# Side-chain substitutions in a minibinder against an archaeal SRPBCC domain protein

## The target surface

The surface covered by the binder ran from an acidic helix and loop, across a second helix, to a cluster of aromatic and aliphatic side chains. It belonged to an SRPBCC domain-containing protein from a Euryarchaeota archaeon. The 64-residue minibinder lay against it with its first two helices, both rich in arginine. All structures and effects on binding were computed predictions, and none was measured.

Target sequence: MAKPAPPHAVVLGDARITIDAIPAQVFEALTNQERLVEWWGDDVRVDAQIGGVYEATLPNRRLEATITTIEGPRKLSFAWPLAKDDRSVVTTVAYGLYPKGPQTAVHVTHHSPEAVAGDWGTMWQQTLELLKSYLETPQPASDG

Starting binder sequence: QSKSAGLTAAERRRRARLRRRRRRFLKRMSPKARRRILRRRRILRKPLRKIFGEDDEEEAAAAQ

This is the structural model for those sequences.
Amino acid sequence: MAKPAPPHAVVLGDARITIDAIPAQVFEALTNQERLVEWWGDDVRVDAQIGGVYEATLPNRRLEATITTIEGPRKLSFAWPLAKDDRSVVTTVAYGLYPKGPQTAVHVTHHSPEAVAGDWGTMWQQTLELLKSYLETPQPASDG
Amino acid sequence: QSKSAGLTAAERRRRARLRRRRRRFLKRMSPKARRRILRRRRILRKPLRKIFGEDDEEEAAAAQ
Repeated sequence: MAKPAPPHAVVLGDARITIDAIPAQVFEALTNQERLVEWWGDDVRVDAQIGGVYEATLPNRRLEATITTIEGPRKLSFAWPLAKDDRSVVTTVAYGLYPKGPQTAVHVTHHSPEAVAGDWGTMWQQTLELLKSYLETPQPASDG
Repeated sequence: QSKSAGLTAAERRRRARLRRRRRRFLKRMSPKARRRILRRRRILRKPLRKIFGEDDEEEAAAAQ
């Protein structure tokens, strides 16, 4: 007998990558708006606390989300409302950061209470690839 | 929490400072690395278009 779908029963995306950086460095790149603007999006706004905003302009779309979990250096989650037809579907994005010696295993999942069309898997995998490329590119001396 | 539809003067200045910081970061990269960074940030365009439909074309049409 089929049960009603529970909240967030649909996995829109589930991507993983290993980055040659320690968890604190990865976490900073995901939560510090001065770092996020270097690799992820434009006009970034982050209030790094539960209930704070997590916003960025990505190609063609502004992400406007609210932080639901933030536990440095391991966890960041945010609620991302997505438009579907004439209503809003609140989805959840969750990053988990796991130490692997000098590296970090990064896992992002994106859950929704219902299906939302699109190739979300590719979107999240490419997001992780941007993060990896940013953190693994030798950087000149930092500002200041 | 800010949920304003419009931008305040303070928010415009904050965004300008972040854009200037990114420009300085990009100027310090080699030309090859800068091109790679800028090109790679665009890799999200295709999956986002597939998810949300129209992107630059829809915004351009709406701006007419």

Each step altered only the binder and was compared with the best design so far.

## The binder's loops and first helix

With leucine in place of Glu54, binding was predicted to be reduced. This loop glutamate had made no stable contact with the target, yet the variant could not be placed reliably. The contacts did not explain the loss, and the starting design was kept.

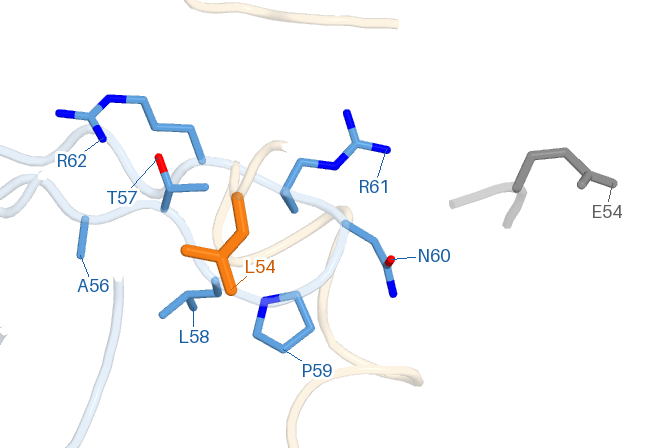
Leucine (orange) in place of Glu54 (gray), with target residues in blue, including Pro59, Asn60 and Arg61. The close-ups each come from a single predicted structure, whose polar contacts are dashed; only those that persist from model to model count as bonds in the text.

Relative to the starting design, serine in place of Leu18 seemed to disfavor the modelled complex. The leucine, in the first helix, had rested against target Gln33 and Glu34, and no dependable binding position emerged without it. In this version of the binder, a small polar side chain may have left too little contact there. The substitution was dropped.

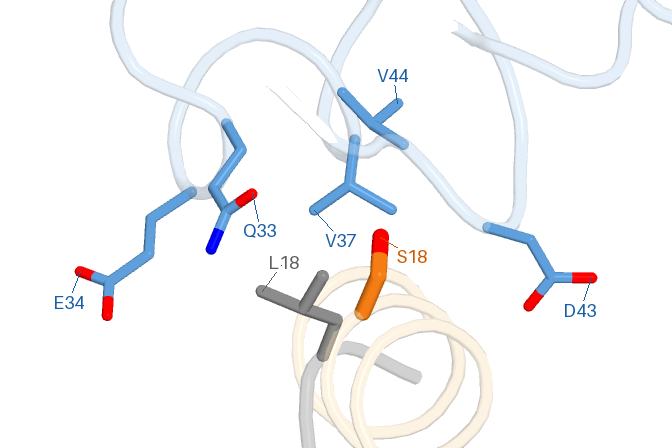
Serine in place of Leu18, with target Gln33, Glu34, Val37, Asp43 and Val44.

The next step put lysine in place of Arg28 and serine in place of Asp55, and predicted binding declined. Binder Arg28, at the end of the first helix, had leaned on target Pro140, while loop residue Asp55 had grazed target Asn60. The new complex was too uncertain to interpret, and the pair was discarded without either substitution being singled out.

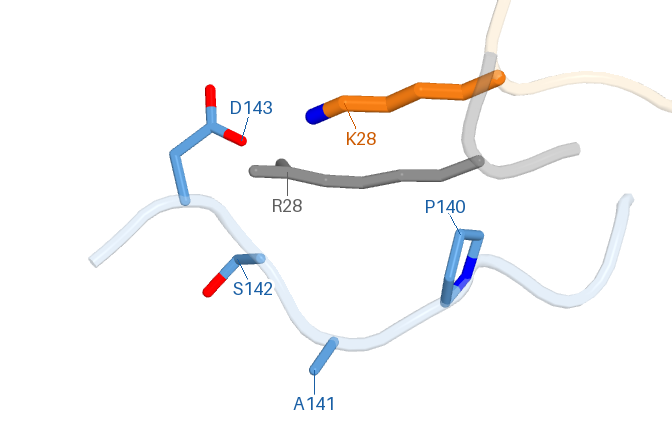
Lysine in place of Arg28, with target Pro140 through Asp143.

Computed binding moved downward with valine in place of Lys3. This residue, in the binder's N-terminal loop, had no lasting partner on the target, so the contacts offered no reason why the variant's placement became uncertain. Lysine stayed.

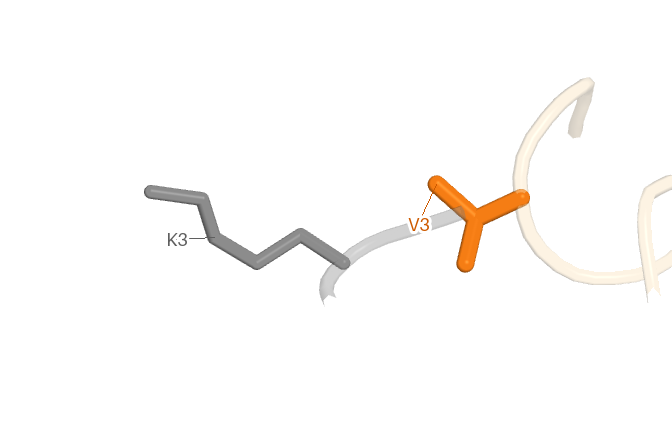
Valine in place of Lys3, with no target residue near enough to draw.

## The second helix and the edges of the interface

With isoleucine in place of Arg41 and tryptophan in place of Ile51, binding was expected to weaken. In the binder's second helix, Arg41 had touched target Trp39 and Gly41 and formed a salt bridge with target Asp42, while Ile51 had fitted against target Gly118 and Trp120. The variant had no well-defined position and was set aside. The lost charge, the added bulk or both may have been responsible.

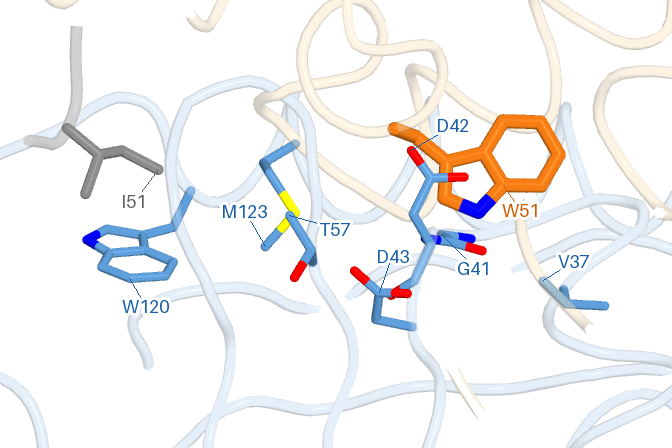
Tryptophan in place of Ile51, with target residues including Asp42, Thr57, Trp120 and Met123.

Leucine in place of Arg28 appeared to disfavor complex formation in the prediction. Although leucine could in principle offer a nonpolar surface to target Pro140, the arginine's partner, no trustworthy complex was obtained to show such a contact. Arginine was retained.

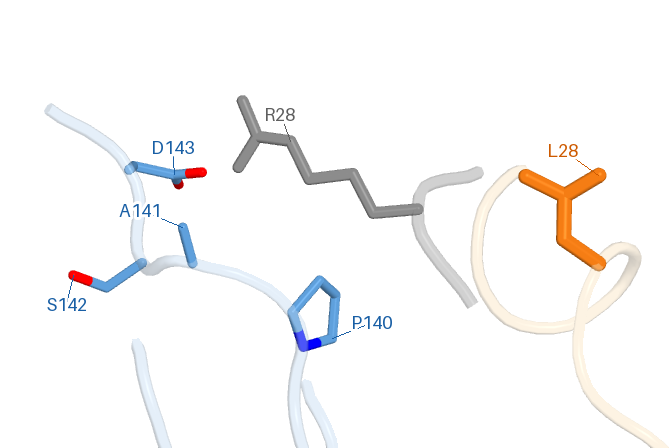
Leucine in place of Arg28, with target Pro140, Ala141, Ser142 and Asp143.

The binder then received lysine in place of Leu48, and the computed outcome was a decline. This second-helix leucine had nestled among target Leu58, Pro59 and Met123. Burying a charge among such nonpolar neighbors was probably costly, although the variant's geometry was too doubtful to confirm it. Leucine was kept.

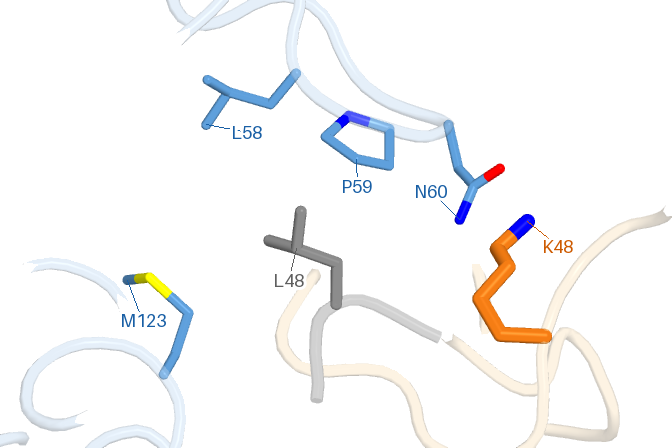
Lysine in place of Leu48, with target Leu58, Pro59, Asn60 and Met123.

Modelled binding fell with serine in place of Ile43 and arginine in place of Ile51. The first isoleucine had covered target Gln126 and Leu130, and the second had met target Gly118 and Trp120. Both substitutions made the contact face of the second helix more polar, which may explain why the variant found no settled position. Their effects could not be separated, and neither was carried forward.

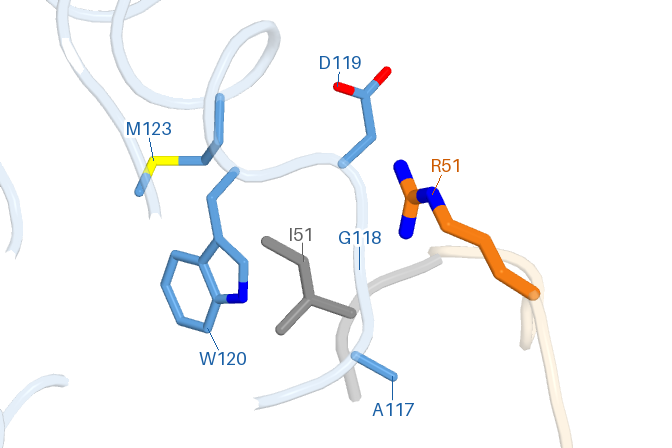
Arginine in place of Ile51, with target residues including Gly118, Trp120 and Met123.

With histidine in place of Asp55, predicted binding was reduced. The loop aspartate had only brushed target Asn60, too slight a contact to account for the poorly defined complex that followed. The starting sequence remained the best design so far.

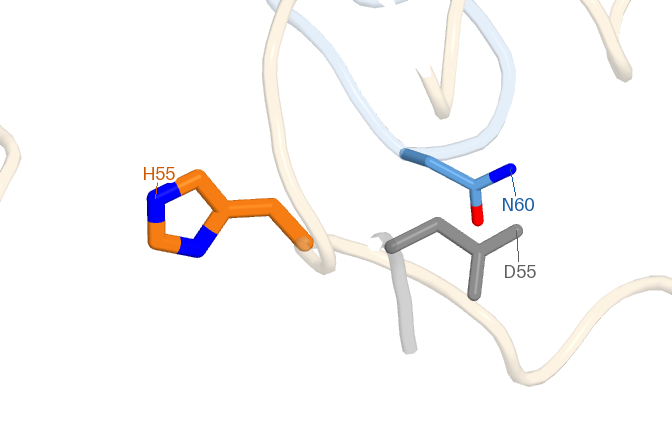
Histidine in place of Asp55, with target Asn60.

## The helical contact faces and the binder's tail

Relative to the starting design, tryptophan in place of Phe25 together with serine in place of Pro47 was predicted to favor complex formation strongly. In the first helix, the tryptophan kept the phenylalanine's contacts with target Glu38 and Tyr134 and also reached Gln139. In the second, the proline had touched target Thr122 and Met123, whereas the serine lay against Met123 and hydrogen-bonded to Gln126.

Elsewhere, binder Arg21 gained a salt bridge to target Glu38, and binder Met29 and Ile37 met target Thr137 and Ser133, respectively, while binder Arg19 lost its salt bridge to target Asp43. The larger ring may have covered more surface, and removing a proline, which cannot donate a backbone hydrogen bond, may have steadied the helix. Neither substitution was tested alone, and both were carried forward.

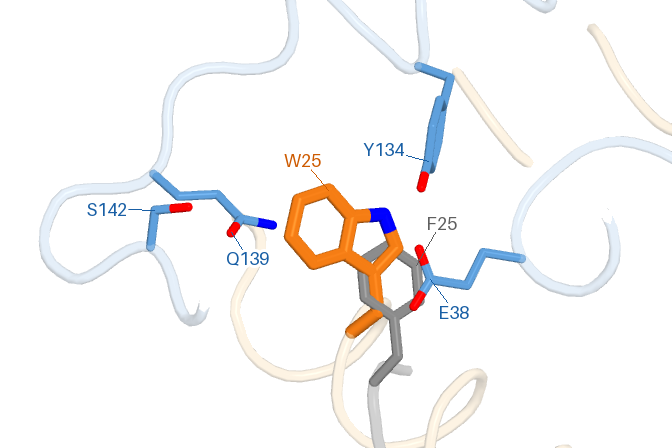
Tryptophan in place of Phe25, with target Glu38, Tyr134, Gln139 and Ser142.

The following step put alanine in place of Glu57, with essentially no change in predicted binding. The position lay in the binder's third helix, where neither side chain engaged the target consistently. The substitution was not adopted.

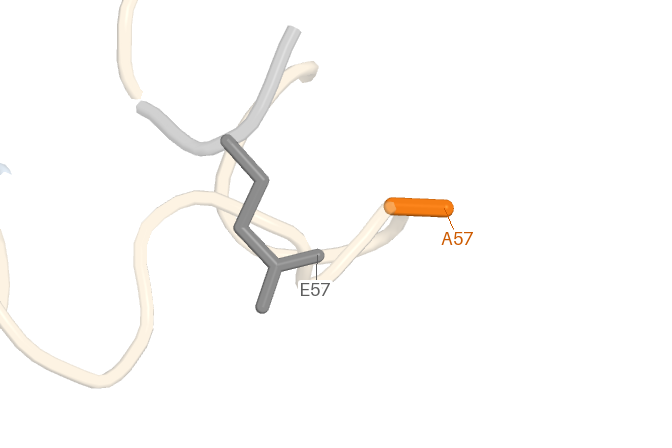
Alanine in place of Glu57, with no target residue close enough to show.

Computed binding moved neither clearly up nor down with isoleucine in place of Ala60. Neither residue at this third-helix position held a contact with the target. The hydrogen bond from binder Ser47 to target Gln126 disappeared without evident cost, suggesting that it contributed little. Alanine stayed.

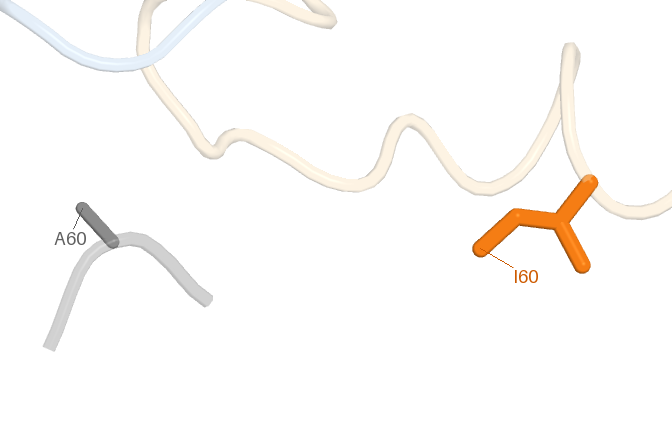
Isoleucine in place of Ala60, with no target residue within drawing range.

## The target's loops and aromatic cluster

With tryptophan in place of Arg49, binding was predicted to be enhanced. The second-helix arginine had lain against target Pro59, and the tryptophan settled against neighboring Asn60. Its broad ring may have suited this loop better than a flexible, charged chain. The gain came despite the loss of hydrogen bonds from binder Arg40 and Ser47 to target Ser133 and Gln126, and the variant became the best design so far.

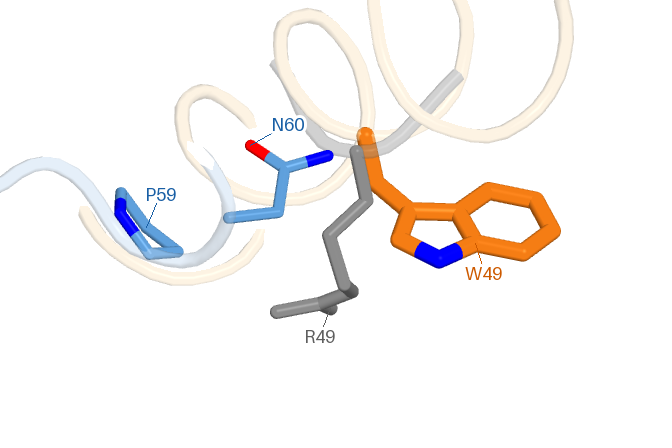
Tryptophan in place of Arg49, with target Pro59 and Asn60.

Against that design, lysine in place of Arg22 with methionine in place of Arg28 seemed to leave modelled complex formation largely unaffected. In the first helix, the lysine gave up contact with target Glu38 but preserved the contact with Val37 and the salt bridge to Asp42. Methionine met target Pro140 as arginine had. These conserved interactions plausibly explained the neutral result, and the pair was not kept.

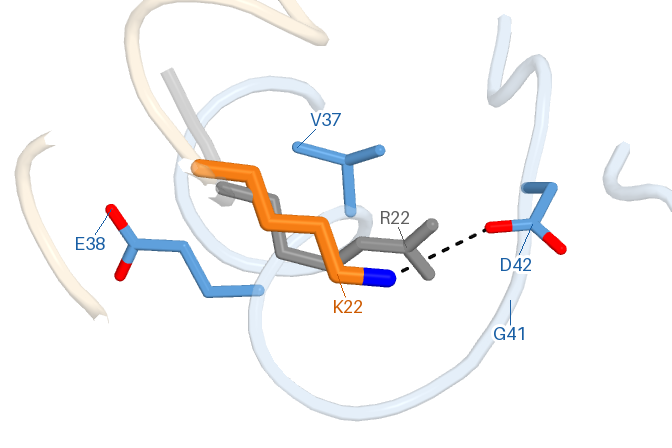
Lysine in place of Arg22, with target Val37, Glu38, Gly41 and Asp42.

Histidine was then introduced in place of Phe52, and the predicted outcome was a steep decline. At the end of the second helix, the phenylalanine had sat among target Arg61, Trp80, Leu82 and Trp120. The smaller, more polar histidine ring probably suited this largely hydrophobic cluster poorly. The variant could not be positioned with confidence and was rejected.

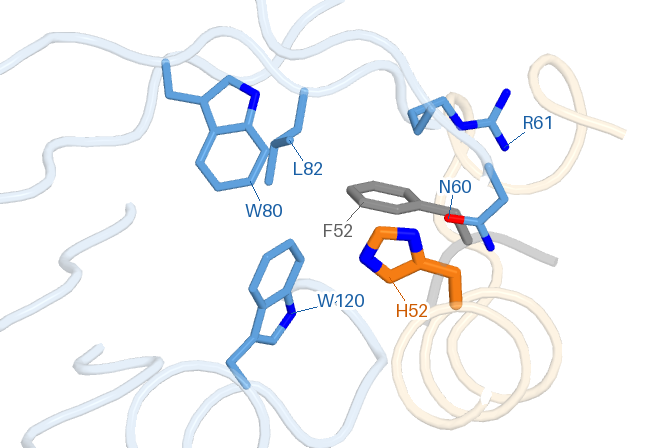
Histidine in place of Phe52, with target Asn60, Arg61, Trp80, Leu82 and Trp120.

Computed binding moved upward when serine in place of Leu18 was tried on the best design so far. Here the leucine had touched target Glu34 and Val37, whereas the serine contacted Val37 and Asp42 and hydrogen-bonded to the backbone of Asp43. The salt bridge with target Asp43 passed from binder Arg15 to Arg14, and Arg15 no longer lay near the like charge of target Arg62.

The same substitution had lowered predicted binding in the starting design. The intervening substitutions may have seated the first helix differently, allowing serine to use the acidic loop. This time it was carried forward.

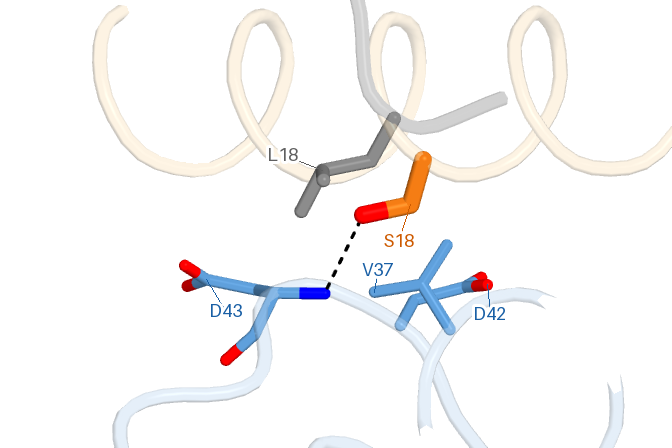
Serine in place of Leu18, with target Val37, Asp42 and Asp43.

With histidine in place of Arg14 and isoleucine in place of Arg36, modelled binding was reduced. The first-helix histidine still touched target Asp43 but lacked the salt bridge, as expected of a mostly neutral side chain. In the second helix, isoleucine only skimmed target Ser133, as arginine had. The lost salt bridge was a plausible cause, but it was not isolated, and binder Arg41 also lost a hydrogen bond to the backbone of target Trp40. Neither substitution was retained.

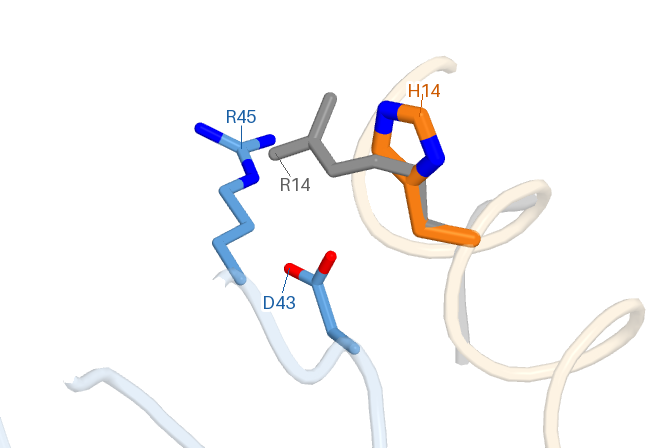
Histidine in place of Arg14, with target Asp43 and Arg45.

Histidine in place of Phe52, now in the binder carrying Ser18, was predicted to disfavor complex formation strongly. The phenylalanine had contacted the same cluster as before, along with target Asn60, to which a backbone hydrogen bond also ran. Histidine again yielded no credible placement and was rejected, supporting the inference that this site preferred a nonpolar ring.

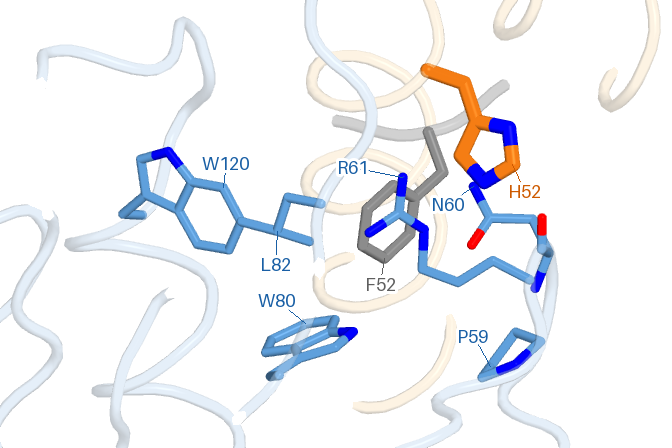
Histidine in place of Phe52, with target residues including Asn60, Trp80, Leu82 and Trp120.

## The interface as a whole

The best design overall carried serine in place of Leu18, tryptophan in place of Phe25, serine in place of Pro47 and tryptophan in place of Arg49. Its predicted binding was far better than that of the starting design, and its interface was modelled with confidence.

Final binder sequence: QSKSAGLTAAERRRRARSRRRRRRWLKRMSPKARRRILRRRRILRKSLWKIFGEDDEEEAAAAQ

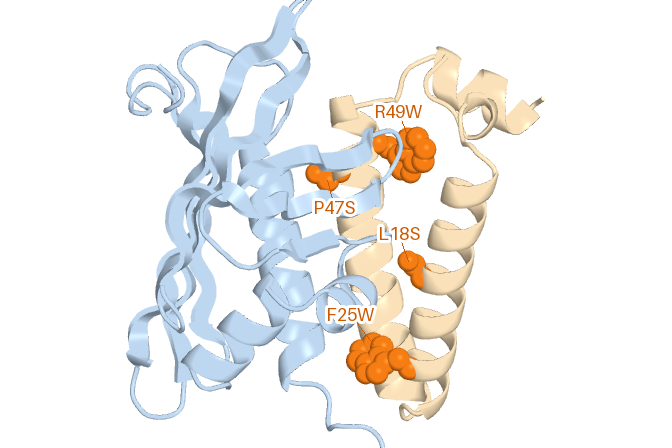
The final complex, with the target in pale blue, the binder in pale orange and the substituted side chains as orange spheres.

The predictions favored a nonpolar face on the binder's second helix. The clearest case was binder Phe52, set against target Trp80, Leu82 and Trp120, followed by binder Leu48 against target Leu58, Pro59 and Met123. Binder Ile43, Leu44 and Ile51 completed this face, though none was tested alone. Tryptophan was favored at binder position 49, beside target Pro59 and Asn60, as was the combination of tryptophan at 25 and serine at 47.

Along the acidic stretch from target Glu34 to Asp43, the favored design offered positive side chains at binder positions 14, 21 and 22, with backbone hydrogen bonds to the target from binder Arg41. A small hydrogen-bonding residue at binder position 18 helped only once the other retained substitutions were present, and changes in the third helix brought no computed benefit. The predictions argued against histidine at binder position 52, lysine at 48, and combinations that removed the arginines at 14 or 41 or made the second helix's nonpolar face more polar.